# Editing a nanobody against a DUF2442 domain protein

The target was a DUF2442 domain-containing protein from Cyanobacteriota.

Target sequence: MKPERIVSAKAIDDNTLIVKFANLAIKKYNISKLLENPMFAMLSNPGFFRNFKIEPGGYALVWNEDIDISEYELWQNGVSCTDEEIEEYIESIHHSFGGEHDRARII

Starting nanobody (both chains numbered sequentially): QVQLQESGGGLVQPGGSLRLSCAASGSISRINAMGWYRQAPGKQRELVAAIYGSRYPEYADSVKGRFTISRDNAKNTVYLQMNSLKPEDTAVYYCTAYSNEDDTQYWGQGTQVTVSS

Backbone model:
Amino acid sequence: MKPERIVSAKAIDDNTLIVKFANLAIKKYNISKLLENPMFAMLSNPGFFRNFKIEPGGYALVWNEDIDISEYELWQNGVSCTDEEIEEYIESIHHSFGGEHDRARII
Amino acid sequence: QVQLQESGGGLVQPGGSLRLSCAASGSISRINAMGWYRQAPGKQRELVAAIYGSRYPEYADSVKGRFTISRDNAKNTVYLQMNSLKPEDTAVYYCTAYSNEDDTQYWGQGTQVTVSS
């Protein structure tokens, strides 16, 4: 099964991402399990965690050259959002417009 | 299983309008999003518009201000009002729906829209 490309993403708290995919799916992903791996330890810093980019083409969320999370991981281990969470997220990407990770949004 | 049936395609002159409809049937609980993709010959399929729930539309930049998506939840039907049509809008338009109940994206068979003088 082909992984779905990332269209937009946002950190909604200090350890949770909400991610919109090209197939119109919206999933939440919690990083707590990744933090058990020392390679991802920098993600425990909330400022660092919130400061990511979407790789061109939507194949990963990238924090630096050593730390990324693939679209496959986000899809496979993400969980469904409630209707209220979806509504708030869609409203936030339309309302806040200008953010880097928000700008990968519509397509 | 969800079945999607498009209608409303056709031939229209530049500057004209068309309204596409797509009705969903089958196991339609928890459809969180519906939308339209299009594919022109030799090109990749691209998102045109999507609507999340019944109130939160998104549009491709190329269609903003010209196309309007709406959804009638009572009929499980999504509509695409296409105004000020251009030759570049010529494509097969596919209805799609995403269900978070089974994590599945469903597709219609497509309807041809041709904009030509």
């Amino acid at each position: 099964m082909k992984p779905e490309r990332i269209v937009s993403a946002k950190a909604i708290d200090d350890n949770t991402l909400i991610v919109k995919f090209a197939n119109l799916a919206i999933k939440k992903y919690n990083i707590s399990k990744l933090l058990e791996n020392p390679m991802f330890a920098m993600l425990s810093n909330p400022g660092f965690f919130r400061n990511f980019k979407i790789e061109p083409g939507g194949y990963a969320l990238v924090w630096n050259e050593d730390i990324d999370i693939s679209e496959y991981e986000l899809w496979q281990n993400g969980v469904s959002c409630t209707d209220e969470e979806i509504e708030e997220y869609i409203e936030s990407i339309h309302h806040s417009f200008g953010g880097e990770h928000d700008r990968a949004r519509i397509i | 299983q969800v079945q999607l049936q498009e209608s409303g395609g056709g031939l229209v002159q530049p500057g004209g309008s068309l309204r596409l409809s797509c009705a969903a049937s089958g196991s339609i609980s928890r459809i969180n999003a519906m939308g339209w993709y299009r594919q022109a010959p030799g090109k990749q399929r691209e998102l045109v518009a999507a609507i999340y729930g019944s109130r939160y539309p998104e549009y491709a930049d190329s269609v903003k201000g010209r196309f309007t998506i709406s959804r009638d939840n009572a009929k499980n039907t999504v509509y695409l009002q296409m105004n000020s049509l251009k030759p570049e809008d010529t494509a097969v338009y596919y209805c799609t729906a995403y269900s978070n109940e089974d994590d599945t994206q469903y597709w219609g068979q497509g309807t041809q829209v041709t904009v030509s003088s």

All structures and outcomes here were computed from models of the binding interface, not measured.

## 1. S54E and Y98F

The binder's S54, in CDR2, had no steady contact, while Y98, in CDR3, rested on the target's L24 and A25. Together the edits were predicted to be helpful, and this variant became the incumbent. E54 found no steady partner, but F98 added the target's N23 and W75. Losing the hydroxyl may have let the ring settle against them, although neither edit was tested alone.

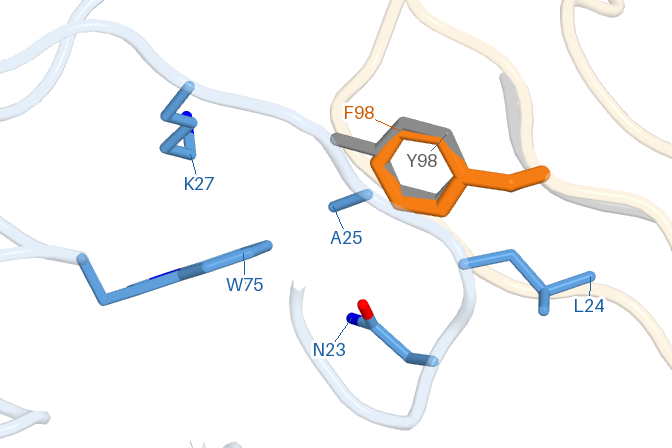
Y98F near the target's N23, L24, A25 and W75, with the old side chain gray, the new one orange and target residues blue. Only one of the repeated predictions is pictured each time, with dashes for its possible hydrogen bonds; the discussion ignores those that don't recur across predictions.

## 2. A33Y and P57R

A33, in CDR1, lay against the target's L24; P57, in CDR2, had no lasting contact. The pair was predicted to be very harmful, leaving no reliable binding pose. Tyrosine may have crowded L24, or removing proline may have loosened CDR2.

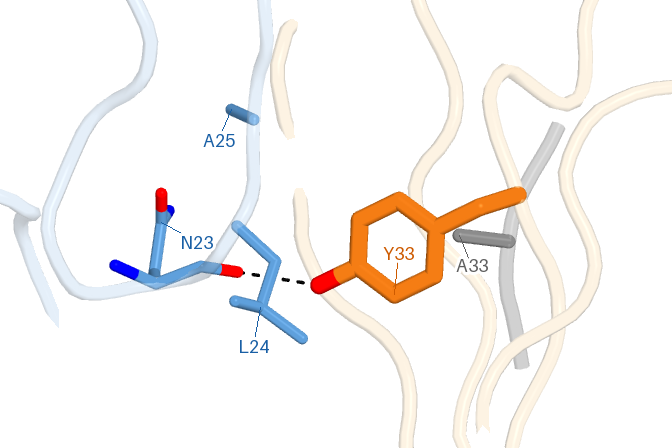
A33Y beside the target's N23, L24 and A25.

## 3. N32L and A50G

N32, in CDR1, touched the target's I86, and A50, in CDR2, touched its L24. Predicted binding was essentially unchanged, so the incumbent stayed. L32 reached A25 and I26 as well as I86, and the binder's Y52 gained a hydrogen bond to L24's backbone. G50 lost its contact, perhaps offsetting those gains.

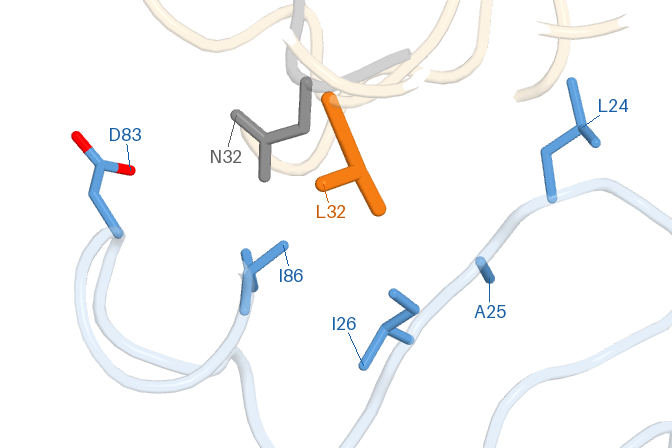
N32L among the target's A25, I26 and I86.

## 4. Y52T and F98I

Two aromatic rings were replaced: Y52, in CDR2, which covered the target's I26 and I90, and F98, which spanned N23, L24, A25 and W75. The variant was predicted to bind more weakly. T52 kept only I90, and I98 only L24 and A25. These shorter, branched side chains probably covered too little surface, though the cost could not be divided between them.

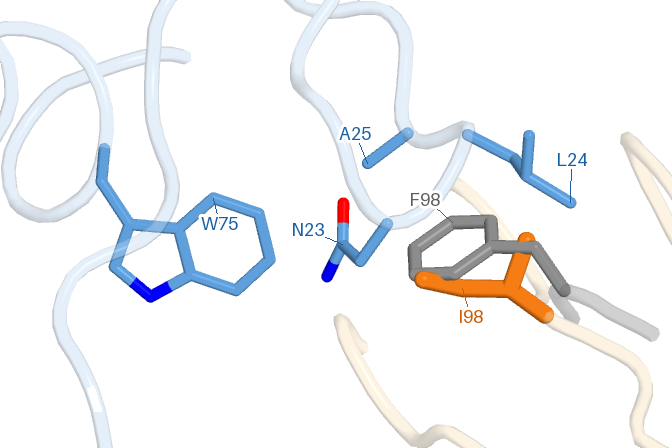
F98I with the target's N23, L24, A25 and W75.

## 5. Y56F and Q105Y

Y56, in CDR2, lay along the target's helical E87, I90 and E91, hydrogen-bonding to E91. The binder's Q105, in CDR3, touched the target's N23. The predicted harm was large, and the complex could not be modelled with confidence. Phenylalanine could not make the E91 bond, and tyrosine may have been too bulky beside N23, but neither effect was isolated.

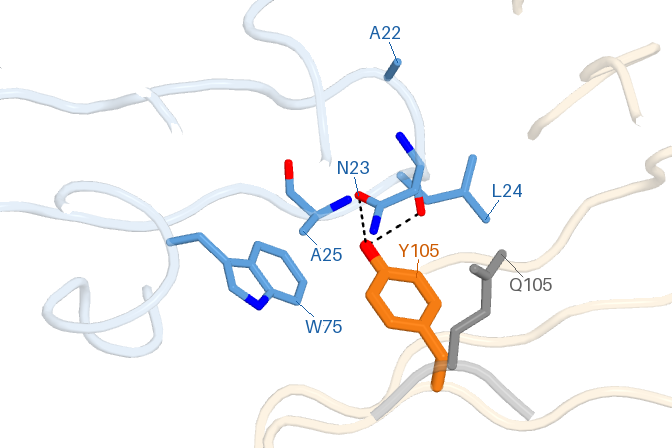
Q105Y near the target's A22, N23 and L24.

## 6. Q105N

This edit shortened the binder's glutamine against the target's N23 by one carbon. It was predicted to be harmless but no improvement, and was not kept. N105 hydrogen-bonded to both the backbone and side chain of N23, and the binder's R30 gained a salt bridge to the target's D83. Meanwhile R55 lost its bridge to the target's E87, and F98 left L24, so the changes plausibly cancelled.

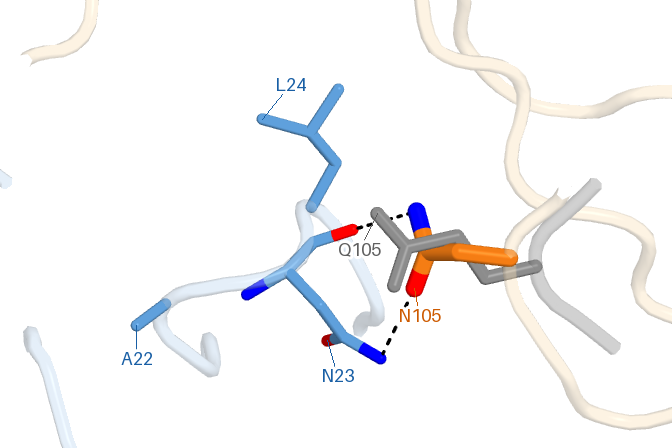
Q105N beside the target's A22, N23 and L24.

## 7. Y56W and T96V

Y56 still met the target's E87, I90 and E91, whereas T96, in CDR3, only grazed its L24. The prediction was about level with the incumbent, which remained. In a shifted pose, W56 touched the target's I90 and R105, and the binder's E58 reached I107. V96 stayed marginal. The larger ring appeared to trade one set of contacts for another.

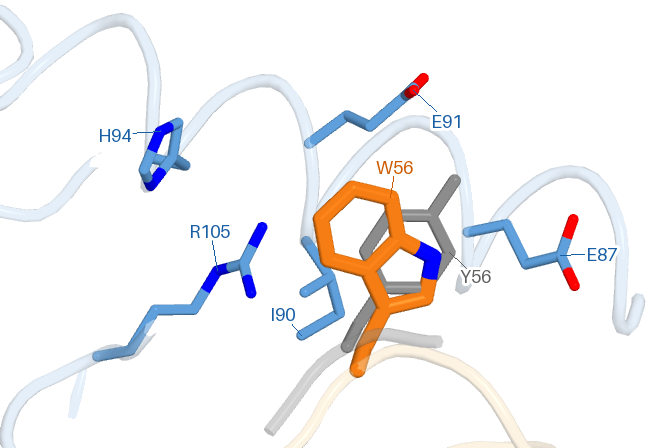
Y56W with the target's E87, I90, E91, H94 and R105.

## 8. Y56I

Here isoleucine alone replaced the tyrosine that lay on the target's helix and hydrogen-bonded to E91. The variant was predicted to bind more tightly and became the incumbent. The pose shifted, putting I56 against D83, I86, E87 and I90. The binder's framework Y37 gained L24 and E58 gained I90, although F98 lost L24. A compact hydrophobic side chain probably fitted this helical face well enough to outweigh the lost hydrogen bond.

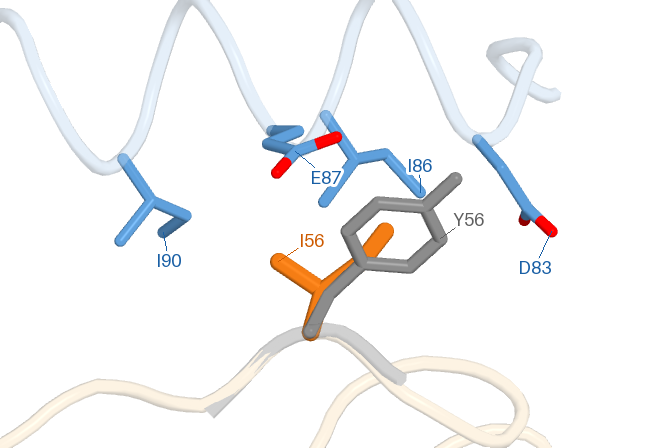
Y56I near the target's D83, I86, E87 and I90, with the old binder laid onto the new pose.

## 9. Y52R and E58T

Y52 now contacted the target's L24, I26, I86 and I90. E58, also in CDR2, formed a salt bridge with K20, touched I90 and H94, and hydrogen-bonded to H94. This combination was predicted to be severely harmful, with no dependable pose. Arginine would have brought positive charge into a hydrophobic patch near K20, a plausible cause, though E58T may have contributed.

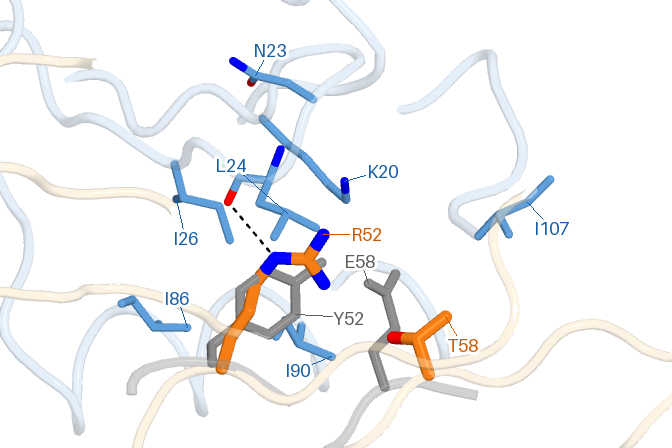
Y52R and E58T near the target's K20, L24, I26, I86 and I90.

## 10. E58G and T96A

Both edits trimmed side chains: E58, with its links to the target's K20, I90 and H94, and T96, at the fringe of L24. Tighter binding was predicted, and the variant took over as incumbent. G58 only brushed H94 and I107, and A96 remained peripheral. As the pose shifted, the binder's framework L47 settled on L24 and I107, and Y52 hydrogen-bonded to K20, while F98 lost N23. Removing the glutamate may have made room for this arrangement; its salt bridge was evidently dispensable here.

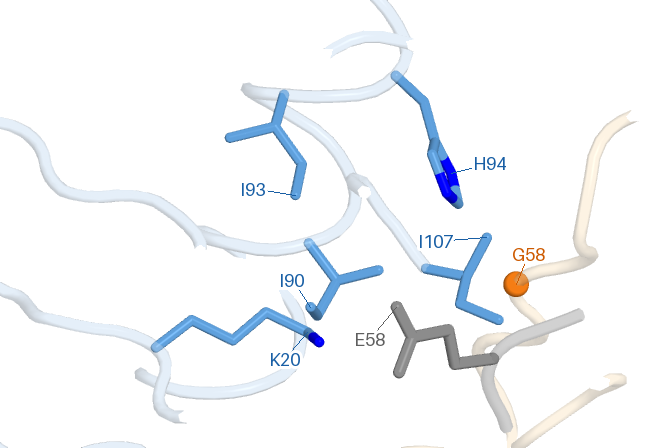
E58G with the target's K20, I90, H94 and I107.

## 11. Y52E, G58I and D103F

By now Y52 touched the target's K20, L24, I26, I86, I90 and I107, hydrogen-bonding to K20 and the I107 backbone. G58 skimmed H94 and I107, and D103, in CDR3, formed a salt bridge with K27. The three edits were predicted to do great harm, and no credible pose emerged. Charge in a hydrophobic patch, bulk at 58 or the lost salt bridge could each have been responsible.

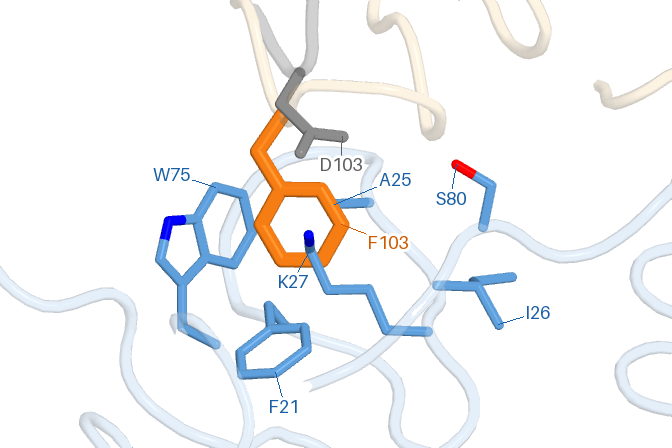
D103F near the target's K27, W75 and S80, with the variant laid onto the earlier design's pose.

## 12. A96T

This edit restored threonine where alanine had scarcely met the target's L24. The variant was predicted to bind much more weakly. T96 was just as marginal, yet the binder's Y52 lost I86, R55 lost its salt bridge to E87, and Q105 lost a hydrogen bond to L24's backbone, while F98 regained N23. The contacts at 96 did not explain so large an effect.

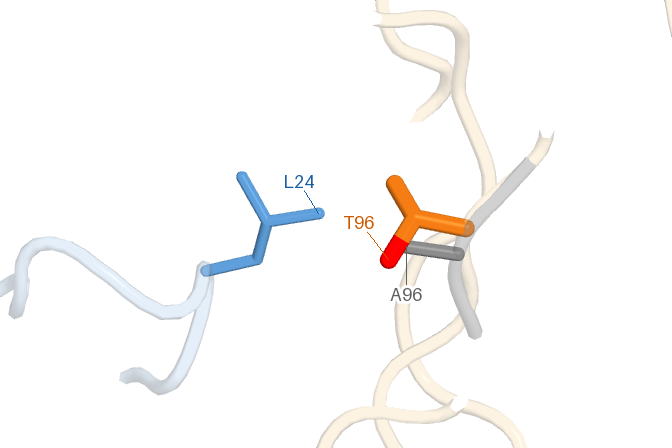
A96T beside the target's L24.

## 13. A97E and D103I

A97, in CDR3, made only glancing contact with the target's L24, and D103 paired with its K27. The edits were predicted to be highly harmful, and the binder could not be placed reliably. Losing the salt bridge was one possible cause; forcing a long, charged side chain into an alanine's place was another.

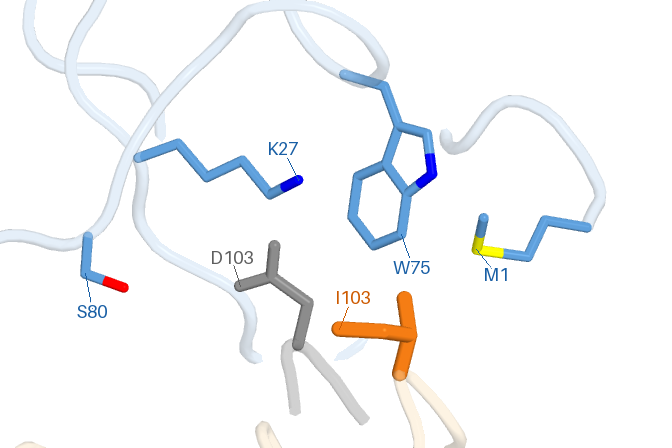
D103I near the target's K27, W75 and S80.

## 14. Y52S

Serine replaced the tyrosine that joined the target's K20, L24, I26, I86, I90 and I107. This single edit was predicted to be very harmful, and the pose became uncertain. Serine kept a hydroxyl but lacked the ring's reach and surface, suggesting that the interface depended on filling this space.

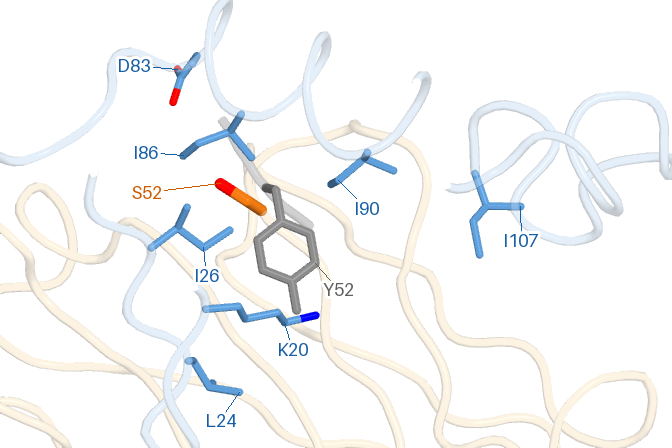
Y52S among the target's K20, L24, I26, I86, I90 and I107.

## 15. I31F, Y52F and A96T

I31, in CDR1, had no steady contact, Y52 held its hydrophobic patch and two hydrogen bonds, and A96 sat at the edge of the target's L24. The combination was predicted to be helpful and became the incumbent.

F52 lay on K20, L24 and I90 without those hydrogen bonds, so the ring seemed to matter more than the hydroxyl. F31 found no steady partner, and T96 stayed marginal. The binder's R55 gained a backbone hydrogen bond to E87 and F98 regained N23, while Q105 let go of L24. No single edit could take the credit, and since A96T alone had been predicted to be very harmful, its effect apparently depended on context.

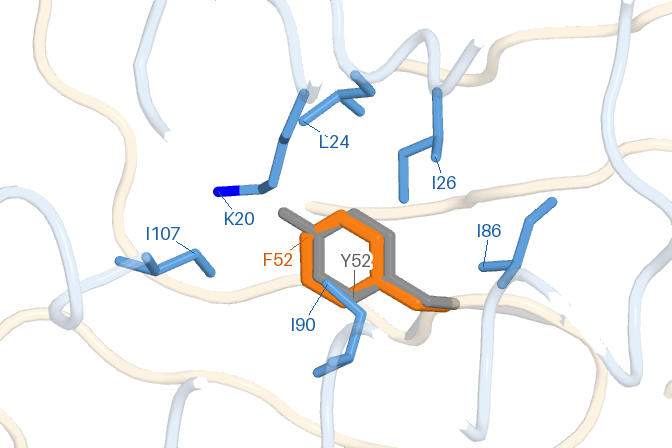
Y52F near the target's K20, L24 and I90.

## 16. F98D

Aspartate replaced the ring spanning the target's N23, L24, A25 and W75. Far weaker binding was predicted, with no trustworthy pose. A short, charged side chain probably could not cover this largely nonpolar surface, and would have been costly to bury there.

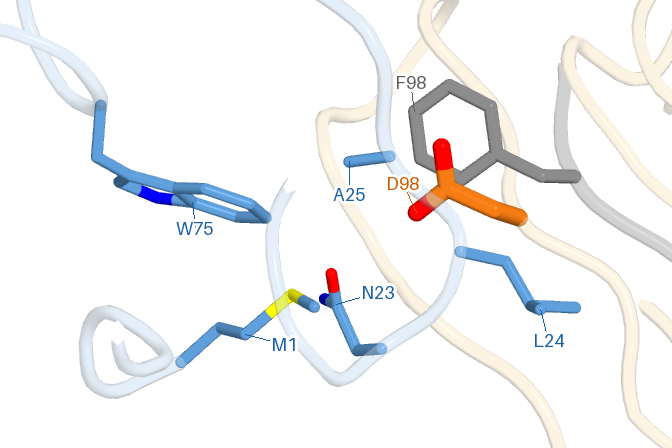
F98D with the target's N23, L24, A25 and W75.

## 17. I56L and G58F

I56 now rested on the target's E87, I90 and E91, while G58 lightly touched H94 and I107. Together these edits were predicted to be strongly harmful. L56 lost E91, and F58 found no steady contact. The binder's L47 lost I107 and R55 its backbone bond to E87, although F52 gained I26 and E54 moved away from the like-charged D83. Bulk at 58 may have disturbed the fit, but leucine's different branching could also have mattered.

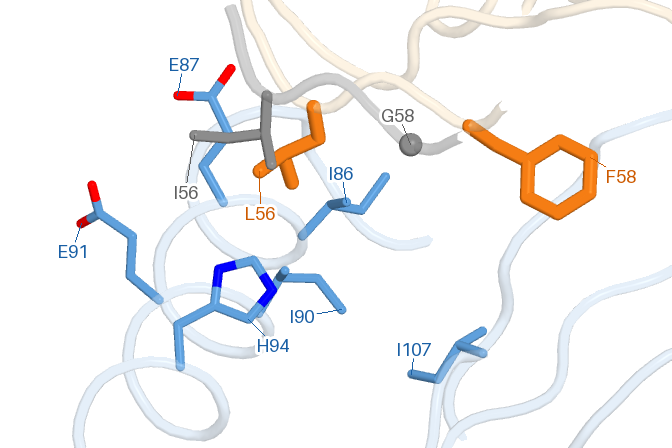
I56L and G58F near the target's E87, I90, E91, H94 and I107.

## What the target wants from a binder

Variant 15 was the best overall, with a confidently modelled interface and much tighter predicted binding than the start. It carried I31F, Y52F, S54E, Y56I, E58G and Y98F, with position 96 back at threonine.

Final sequence: QVQLQESGGGLVQPGGSLRLSCAASGSISRFNAMGWYRQAPGKQRELVAAIFGERIPGYADSVKGRFTISRDNAKNTVYLQMNSLKPEDTAVYYCTAFSNEDDTQYWGQGTQVTVSS

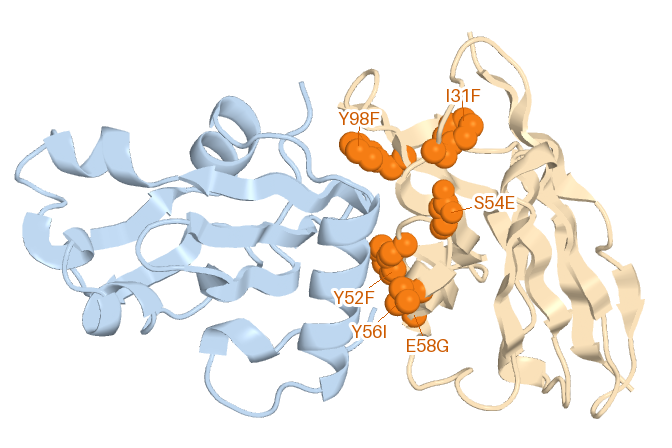
The final complex, with the target pale blue, the binder pale orange and side chains that differ from the start as orange spheres.

The predictions favored a hydrophobic core around the target's L24 and I90. Binder position 52 did best with an aromatic ring between them, position 98 with phenylalanine reaching W75, and position 56 with isoleucine along the helix. A33 and framework L47 completed the packing on L24. Glycine at 58 accompanied a better pose, though it was never tested alone.

Around this core, the favored design kept salt bridges from the binder's R30, R55 and D103 to the target's D83, E87 and K27, respectively. An amide at binder position 105 suited the target's N23.

The predictions argued most clearly against serine at 52 and aspartate at 98. Charge at 52 or 97, bulk at 33, 58 or 105, and loss of D103 also looked unfavorable, but only in combined edits. Position 96 followed no simple rule and was best judged alongside the rest of the design.